# Side-chain replacements in a minibinder for a polyketide cyclase

The target is a polyketide cyclase from Pseudomonadota.

Target sequence: MATIWWEQAVAVPAAVAWAALRRVDRAQVLFSPVLVDGCMHGDIRELVFANGLQVKERIVSVDEQKRRVAYSAQGAPFEHHSASMQVVEDTRGGCRLIWVSDFLPDTLEEAVRPLVIEGAAAFAANLEAGHSLD

Starting binder sequence: SSDEQYERMYRASIRTYKRLVRKTKRALASGKASRREARRLRRYLAWFQKMLRGTQRALARVLRRRNQ

Structure prediction before any mutation:
């Protein structure tokens, strides 16, 4: 089993970052330009990457108290996928995004890691620029 | 700048996906993979190639912005 644990500093208050992250149906805006389109039906969001790759993700939990979203990518190439994004206060006036992704097969770790790093950077850049999710 | 950060990240990702594509092609070309293993490797190859092309396009967009 592979685990990617990535932390990204974000120069906005945790409440601001959470207000954006909790809108799970707007991930295509929040993670632009890594994501370019998306929609959500029930608890499944369909996302389109800039490369044209399409993925379906089940939203497992949106926890307001913990400021945490848990989700699972469905289907190939993963045999199993479970991930979470959580926003926590930083005592220095900003926040941190904690992105954890657990999956099988573990041979995919090297291929998945760039997506997490790029996505986290996009998340931070969009929030710090004050971009609207509308 | 954000564009400088994106360029660095995309160049690193491209190096990673190029390496994965080459490694997977070599494994397939070796003739040593079972039929089941070869099918799995072809699926991974297709995925890595898509990631490479998309990241190359993303880098191209950043470079055009920086030239404006």
């Amino acid at each position: 089993m592979a685990t990617i644990w990535w932390e990204q500093a974000v120069a906005v208050p945790a409440a601001v970052a959470w207000a954006a992250l909790r809108r799970v149906d707007r991930a295509q805006v929040l993670f632009s330009p890594v994501l370019v389109d998306g929609c959500m039906h029930g608890d499944i969001r369909e996302l389109v990457f800039a490369n044209g790759l399409q993925v379906k993700e089940r939203i497992v939990s949106v926890d307001e108290q913990k400021r945490r979203v848990a989700y699972s990518a469905q289907g190939a190439p993963f045999e199993h996928h479970s991930a979470s994004m959580q926003v926590v206060e930083d005592t220095r006036g900003g926040c941190r995004l904690i992105w954890v992704s657990d999956f099988l097969p573990d041979t995919l770790e090297e291929a998945v890691r760039p997506l997490v790093i790029e996505g986290a950077a996009a998340f931070a850049a969009n929030l710090e620029a004050g971009h609207s999710l509308d | 700048s954000s564009d400088e950060q994106y360029e660095r990240m995309y160049r690193a990702s491209i190096r990673t996906y190029k390496r994965l594509v080459r490694k997977t092609k070599r494994a397939l070309a070796s003739g040593k993979a079972s039929r089941r293993e070869a099918r799995r490797l072809r699926r991974y190859l297709a995925w890595f190639q898509k990631m490479l092309r998309g990241t190359q396009r993303a880098l191209a967009r950043v470079l055009r912005r920086r030239n404006q």

All structures and binding effects described here are computed rather than measured.

## 1. Position 9

Q: Does changing the binder's methionine 9 to phenylalanine leave its predicted affinity intact?

A: No, predicted affinity drops sharply. Met9, in the binder's first helix, rests against Ile117, Glu118 and Ala121 on a target helix. With phenylalanine, the binder cannot be placed reliably. A rigid ring may not fit where a flexible chain does. The starting design remains the running best.

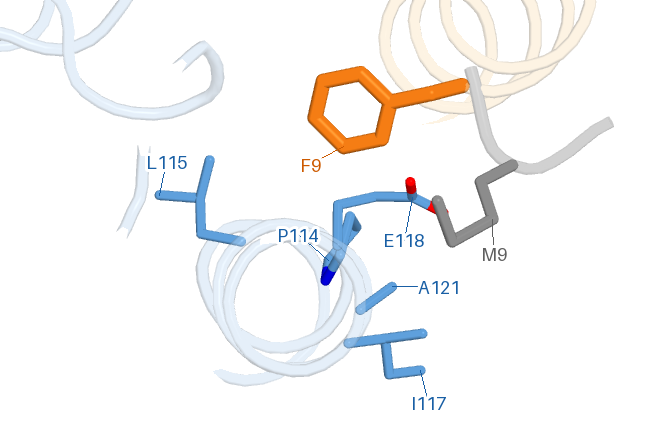
Methionine 9 to phenylalanine, with the old side chain gray, the new one orange, and target residues including Ile117, Glu118 and Ala121 blue. In every panel, a dashed line is a polar contact in that particular model; a bond that most other predictions lack is treated as absent in the text.

## 2. Positions 9 and 13

Q: Where does the variant changing methionine 9 to leucine and serine 13 to alanine stand relative to the running best?

A: It is ahead in predicted binding and becomes the running best. Leu9 keeps contact with target Ile117 and Glu118 but loses Ala121. Ala13 still meets target Pro114, giving up serine's hydrogen bond to Glu118. Both new residues are nonpolar and favor helices, which may outweigh these losses, though neither can be credited alone.

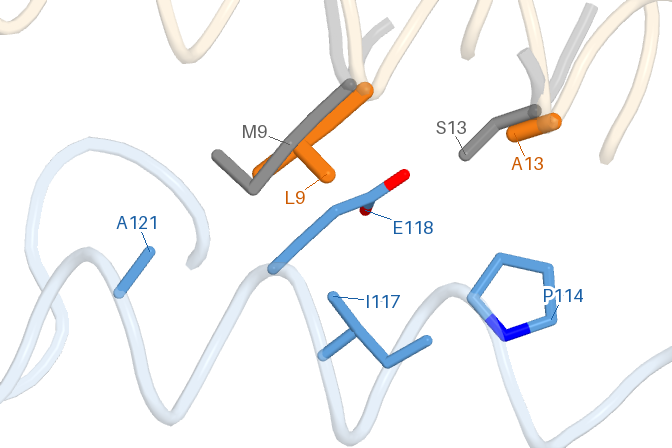
Methionine 9 to leucine and serine 13 to alanine, with target Pro114, Ile117, Glu118 and Ala121.

## 3. Positions 6 and 9

Q: What is the effect on affinity of changing tyrosine 6 to valine and leucine 9 to phenylalanine?

A: Computed affinity decreases greatly. Tyr6 lies against target Pro33 and Ala122, and Leu9 against Ile117 and Glu118, but the variant has no dependable placement. Phenylalanine at position 9 is already harmful alone, so valine's share is unknown.

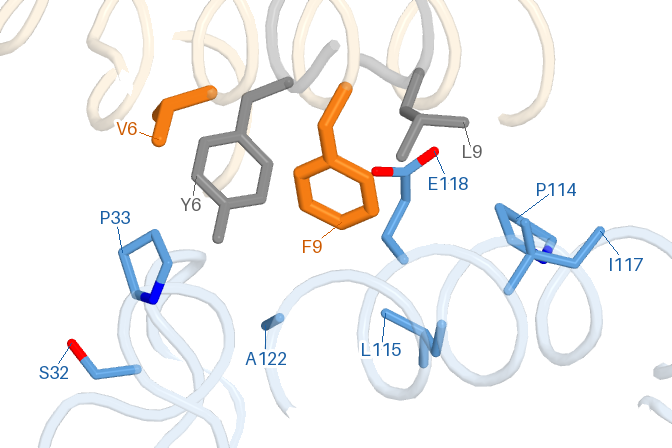
Tyrosine 6 to valine and leucine 9 to phenylalanine, with target Pro33, Ile117, Glu118 and Ala122.

## 4. Position 9

Q: How is binding affected by changing leucine 9 to isoleucine?

A: Very negatively, in the prediction. Ile9 keeps target Glu118 but loses Ile117. The two side chains are the same size, so shape is the likely cause: isoleucine branches right beside the backbone, which suits a helix less well.

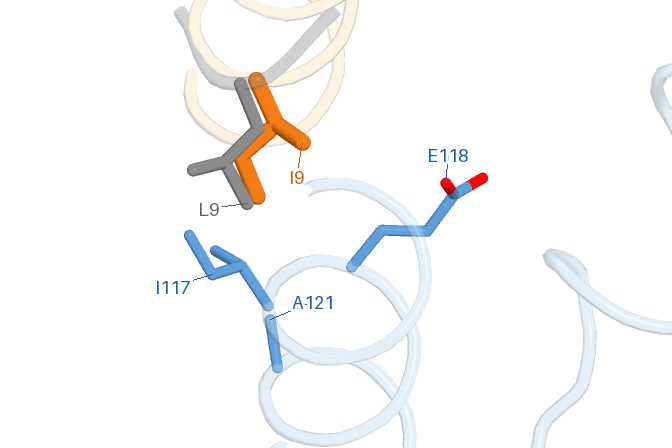
Leucine 9 to isoleucine, with target Ile117, Glu118 and Ala121.

## 5. Position 47

Q: After changing tryptophan 47 to phenylalanine, how well does the binder bind?

A: It is predicted to bind better, and Phe47 joins the running best. Trp47, in the binder's second helix, contacts target Leu53, Pro77, Leu108 and Ala111, while Phe47 keeps only Pro77. The contacts do not explain the gain, though a smaller ring may settle more easily on this nonpolar patch.

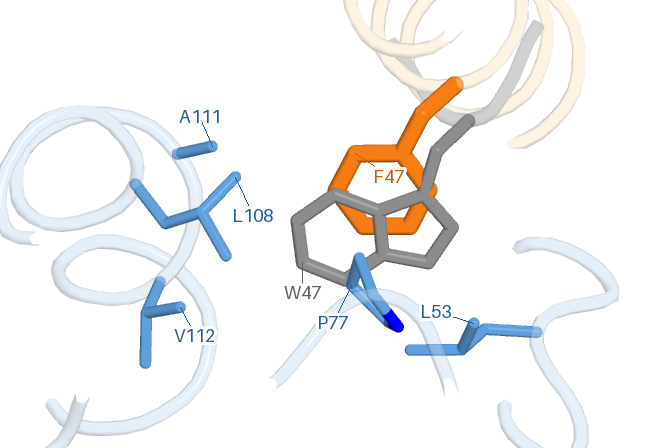
Tryptophan 47 to phenylalanine, with target Leu53, Pro77, Leu108 and Ala111.

## 6. Position 2

Q: How does the serine 2 to lysine variant compare with the running best in affinity?

A: Its predicted affinity falls short. Ser2 only grazes target Ala125, and Lys2 brushes Ala125 and His131 without gaining a firm contact. The cost may lie within the binder, since serine suits the start of a helix better than a positive charge does.

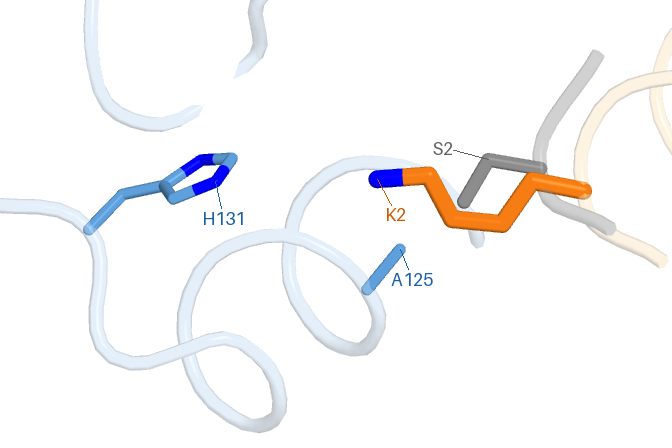
Serine 2 to lysine, with target Ala125 and His131.

## 7. Positions 5 and 10

Q: Is affinity preserved on changing glutamine 5 to tyrosine and tyrosine 10 to asparagine?

A: No, modelled affinity drops. Tyr5 sits against target Ala121, which glutamine hardly reaches. However, the short Asn10 loses most of tyrosine's contact with target Glu118, and binder Tyr17 comes off target Pro114. These losses appear to outweigh the new contact.

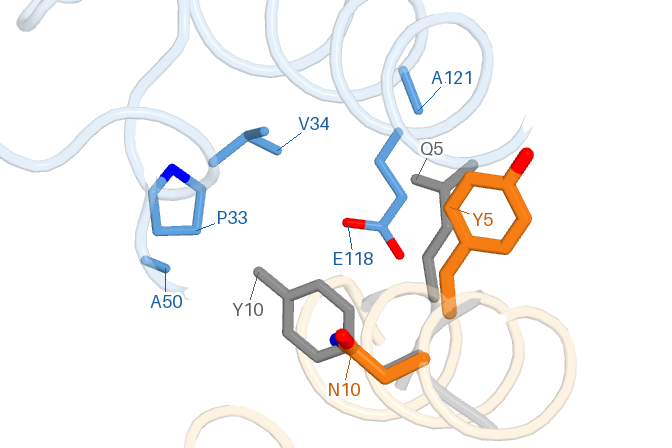
Glutamine 5 to tyrosine and tyrosine 10 to asparagine, with target Pro33, Glu118 and Ala121.

## 8. Position 55

Q: Where does changing threonine 55 to isoleucine put the binder relative to the running best?

A: Far behind in predicted binding. Thr55 lightly touches target Asn51, whereas Ile55 meets target Pro77, with the binder sitting differently on the target. A larger nonpolar group here may favor another arrangement at the expense of the existing interface.

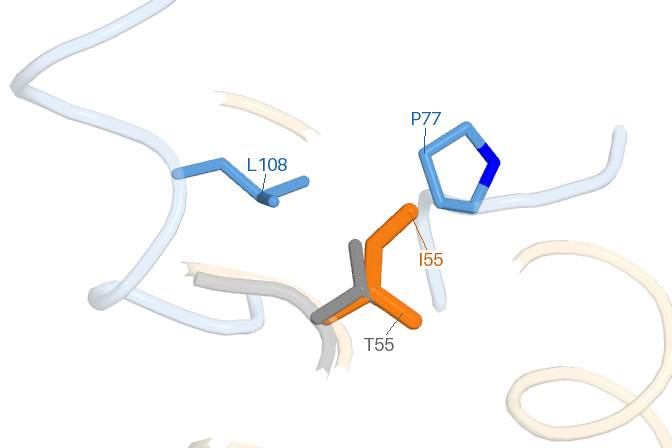
Threonine 55 to isoleucine, with target Pro77 and Leu108 and the old binder laid onto the new pose.

## 9. Positions 17 and 50

Q: What does changing tyrosine 17 to isoleucine and lysine 50 to glutamate do to affinity?

A: Predicted affinity falls steeply, and no trustworthy complex emerges. Tyr17 hydrogen-bonds to the backbone of target Ala111 and leans on Ala111 and Pro114, while Lys50 only skims target Asn51 and Gly52. Isoleucine cannot make that hydrogen bond, a plausible cause, although the charge reversal may also matter.

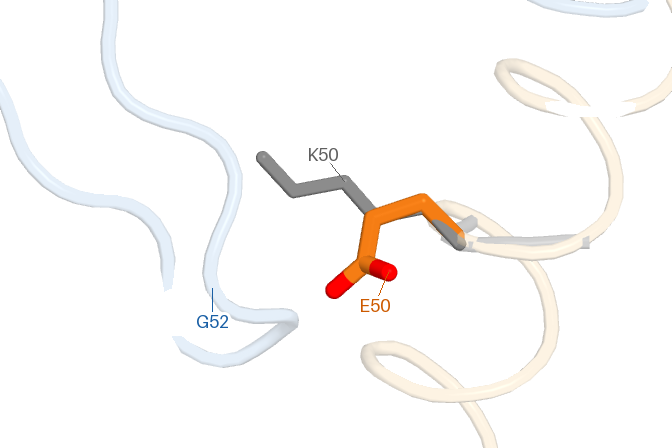
Lysine 50 to glutamate, with target Gly52 and the variant laid onto the earlier design's pose.

## 10. Positions 6 and 9

Q: How does binding respond to changing tyrosine 6 to arginine and leucine 9 to alanine?

A: It is expected to weaken greatly. Arg6 keeps target Pro33 but loses Ala122. Ala9 contacts target Glu118, as Leu9 does in the running best, and binder Tyr17 loses target Pro114. Trading a ring for a charge while shortening its neighbor probably leaves the first helix with too little nonpolar surface.

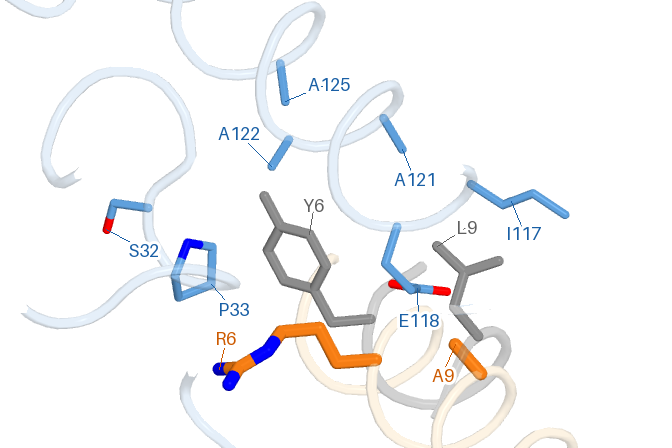
Tyrosine 6 to arginine and leucine 9 to alanine, with target Pro33, Glu118 and Ala122.

## 11. Positions 9 and 44

Q: How well does the binder hold its target after changing leucine 9 to lysine and tyrosine 44 to lysine?

A: Much less well, by prediction. Leu9 normally meets target Glu118, and Tyr44 covers target Pro105 and Leu108. The variant docks differently, with Lys9 faintly touching target Ala76, Phe78 and Glu79, and Lys44 against Asn51. No salt bridge to Glu118 appears, and charged groups seem poor substitutes for the original packing.

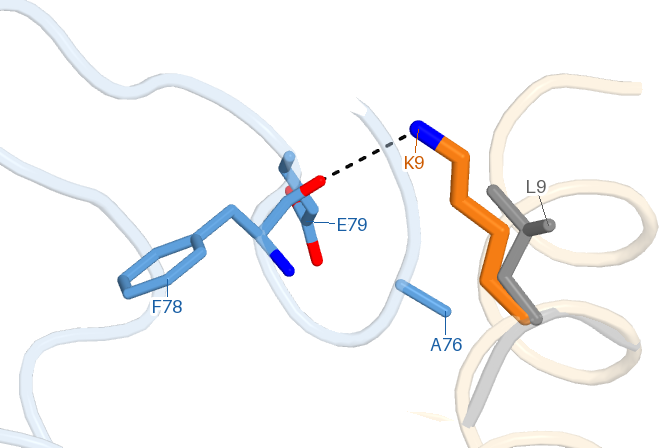
Leucine 9 to lysine, with target Ala76, Phe78 and Glu79 and the old binder laid onto the new pose.

## 12. Position 13

Q: How does the affinity of the alanine 13 to methionine variant compare with that of the running best?

A: It is computed to fall far short. Met13 still contacts target Pro114, but binder Tyr6, Tyr10 and Tyr17 lose target Ala122, Glu118 and Pro114, respectively. A new hydrogen bond from binder Tyr44 to target Glu79 does not compensate. The longer side chain probably wedges the first helix away from the target.

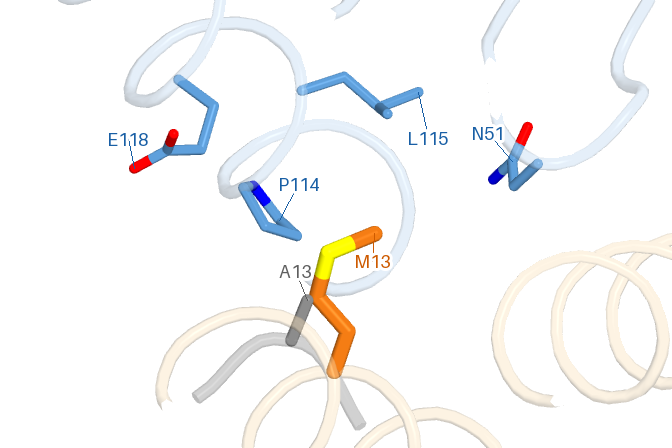
Alanine 13 to methionine, with target Asn51, Pro114, Leu115 and Glu118.

## 13. Position 47

Q: Does changing phenylalanine 47 to methionine leave affinity intact?

A: Yes, predicted affinity is about the same, and the running best keeps Phe47. Either side chain rests on target Pro77. Binder Lys50 gains contact with target Gly52, while binder Tyr44 loses target Pro105 and binder Arg61 loses its hydrogen bond to the target's Ala50 backbone. A ring seems optional at this position.

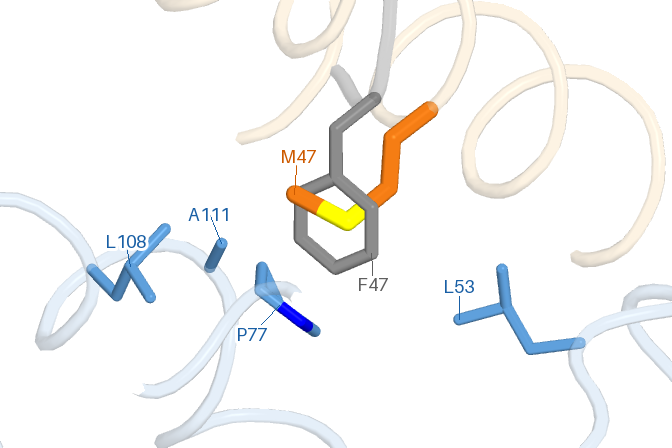
Phenylalanine 47 to methionine, with target Leu53, Pro77, Leu108 and Ala111.

## 14. Position 54

Q: Where does the glycine 54 to serine variant stand against the running best?

A: Its modelled binding is far behind. Gly54 makes only slight contact with the target loop at Ala50 and Asn51, yet with serine the binder's position becomes uncertain. Having no side chain may be what lets the second helix approach this loop.

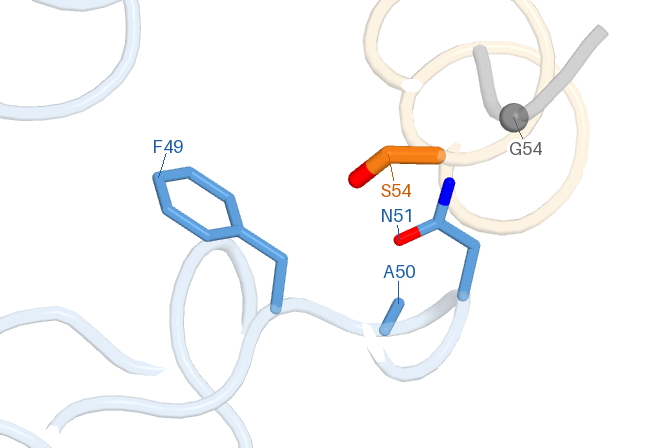
Glycine 54 to serine, with target Phe49, Ala50 and Asn51.

## 15. Positions 9 and 16

Q: What effect does changing leucine 9 to methionine and threonine 16 to valine have on affinity?

A: No clear effect is predicted, so neither replacement is kept. Met9 adds target Ile117 and Ala121 to the Glu118 contact, and Val16 meets target Glu110 as the similarly shaped threonine does. This hints that Ala13 drives the gain in variant 2, although the two replacements here could offset each other.

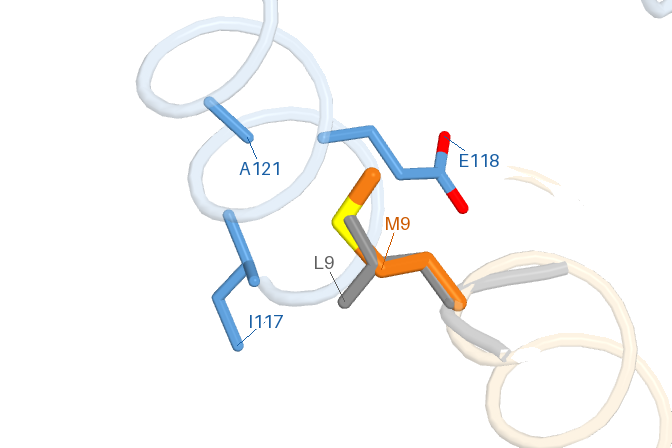
Leucine 9 to methionine, with target Ile117, Glu118 and Ala121.

## 16. Positions 17 and 61

Q: How is binding affected by changing tyrosine 17 to valine and arginine 61 to isoleucine?

A: Predicted binding suffers badly, with no convincing docked arrangement. Tyr17 and Arg61 hydrogen-bond to the target backbone at Ala111 and Ala50, respectively, and neither new side chain can do so. Each helix probably loses an anchor, but their contributions cannot be separated.

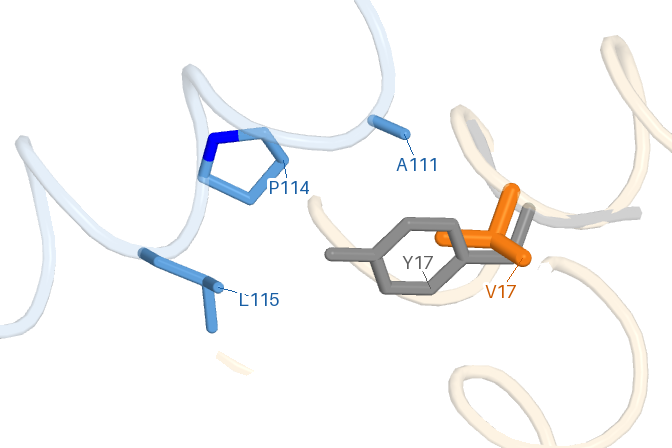
Tyrosine 17 to valine, with target Ala111, Pro114 and Leu115 and the variant laid onto the earlier design's pose.

## 17. Position 9

Q: After changing leucine 9 to threonine, how well does the binder bind?

A: It is expected to bind far less well. Leu9 lies along target Glu118, whereas the threonine variant cannot be placed with confidence. Threonine is shorter and more polar, and it branches beside the backbone like isoleucine, which supports the idea that this shape is unwelcome here.

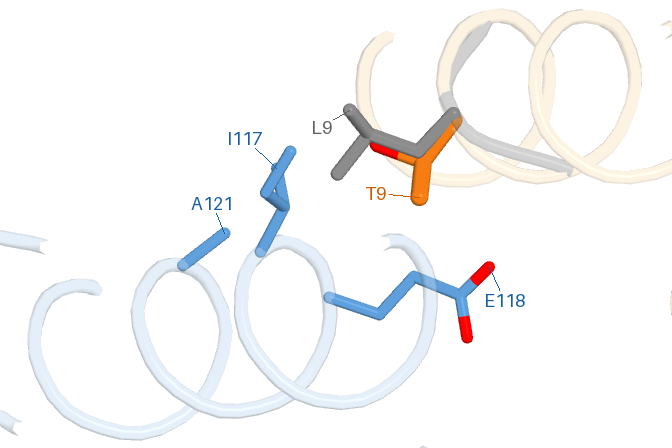
Leucine 9 to threonine, with target Ile117, Glu118 and Ala121 and the variant laid onto the earlier design's pose.

## 18. Position 55

Q: How does the threonine 55 to phenylalanine variant measure up to the running best?

A: It falls far short in computed affinity. Thr55 just reaches target Asn51, and with phenylalanine no reliable binding geometry is found. Together with the isoleucine result, this suggests that the position has little tolerance for nonpolar bulk.

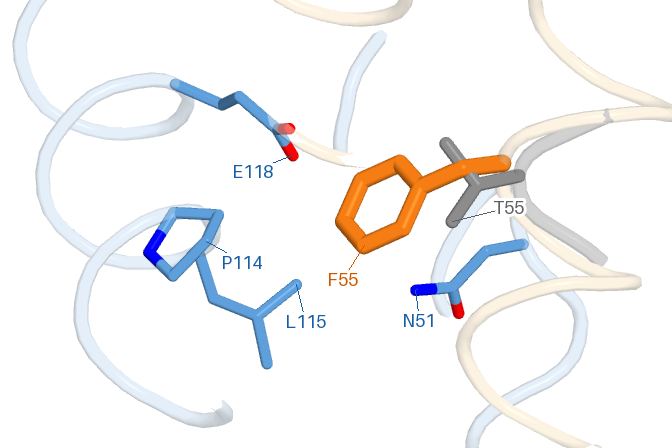
Threonine 55 to phenylalanine, with target Asn51, Pro114, Leu115 and Glu118 and the variant laid onto the earlier design's pose.

## 19. Position 50

Q: Does changing lysine 50 to phenylalanine leave affinity as it is?

A: No, predicted affinity actually increases, and the variant becomes the running best. Lys50 merely brushes target Asn51 and Gly52, while Phe50 settles against Gly52 and Leu53 on a target strand. Glycine leaves its backbone accessible and leucine offers a nonpolar surface, both of which plausibly suit a flat ring.

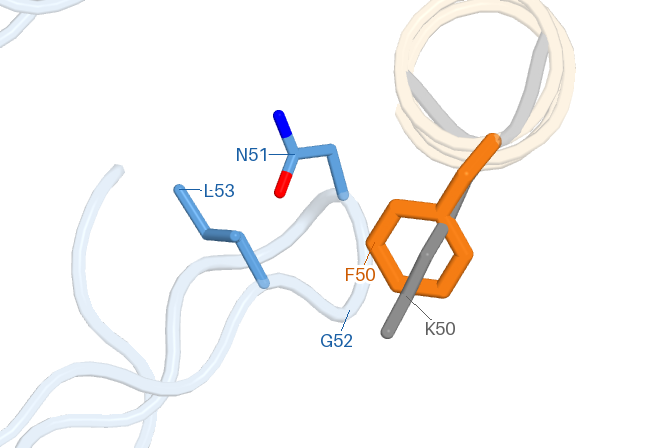
Lysine 50 to phenylalanine, with target Asn51, Gly52 and Leu53.

## The final design

The overall best is variant 19, which is predicted to bind far better than the starting design. It carries methionine 9 to leucine, serine 13 to alanine, tryptophan 47 to phenylalanine and lysine 50 to phenylalanine.

Final binder sequence: SSDEQYERLYRAAIRTYKRLVRKTKRALASGKASRREARRLRRYLAFFQFMLRGTQRALARVLRRRNQ

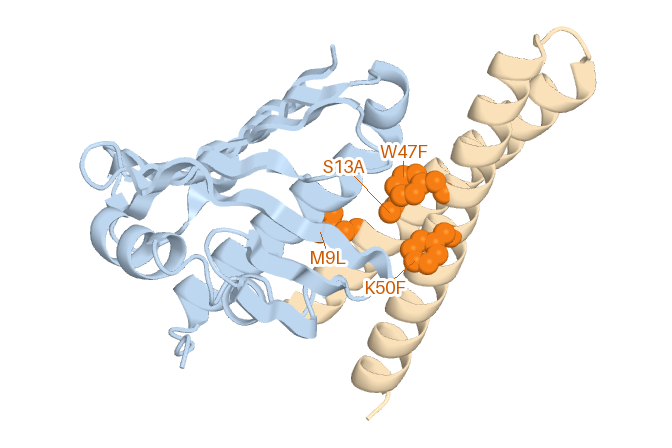
The final complex, with the target pale blue, the binder pale orange, and side chains that differ from the start as orange spheres.

## What this target wants from a binder

On the binder's first helix, the predictions favor leucine or methionine at position 9 against target Glu118, and a small residue, alanine, at position 13 against target Pro114. They also favor keeping the surrounding tyrosines, although these are replaced only alongside other changes: Tyr6 on target Pro33 and Ala122, Tyr10 on Glu118, and Tyr17 hydrogen-bonded to the Ala111 backbone. Binder Thr16 and Leu20 contact target Glu110, which forms a salt bridge with binder Arg19.

On the second helix, the predictions favor phenylalanine or methionine at position 47 against target Pro77, and phenylalanine at position 50 over target Gly52 and Leu53. Binder Tyr44, Phe48 and Met51 extend this largely nonpolar face across target Pro105, Leu108, Ala111, Leu53 and Leu115. Binder Ala58 rests on target Ala50, whose backbone takes a hydrogen bond from binder Arg61.

The predictions disfavor phenylalanine, isoleucine or threonine at binder position 9, a long side chain at 13, lysine at 2, and the paired replacements that put charges at 6, 9 or 44. They also favor leaving Gly54 and Thr55 small: both scarcely contact the target, yet every larger side chain tried there carries a heavy predicted cost.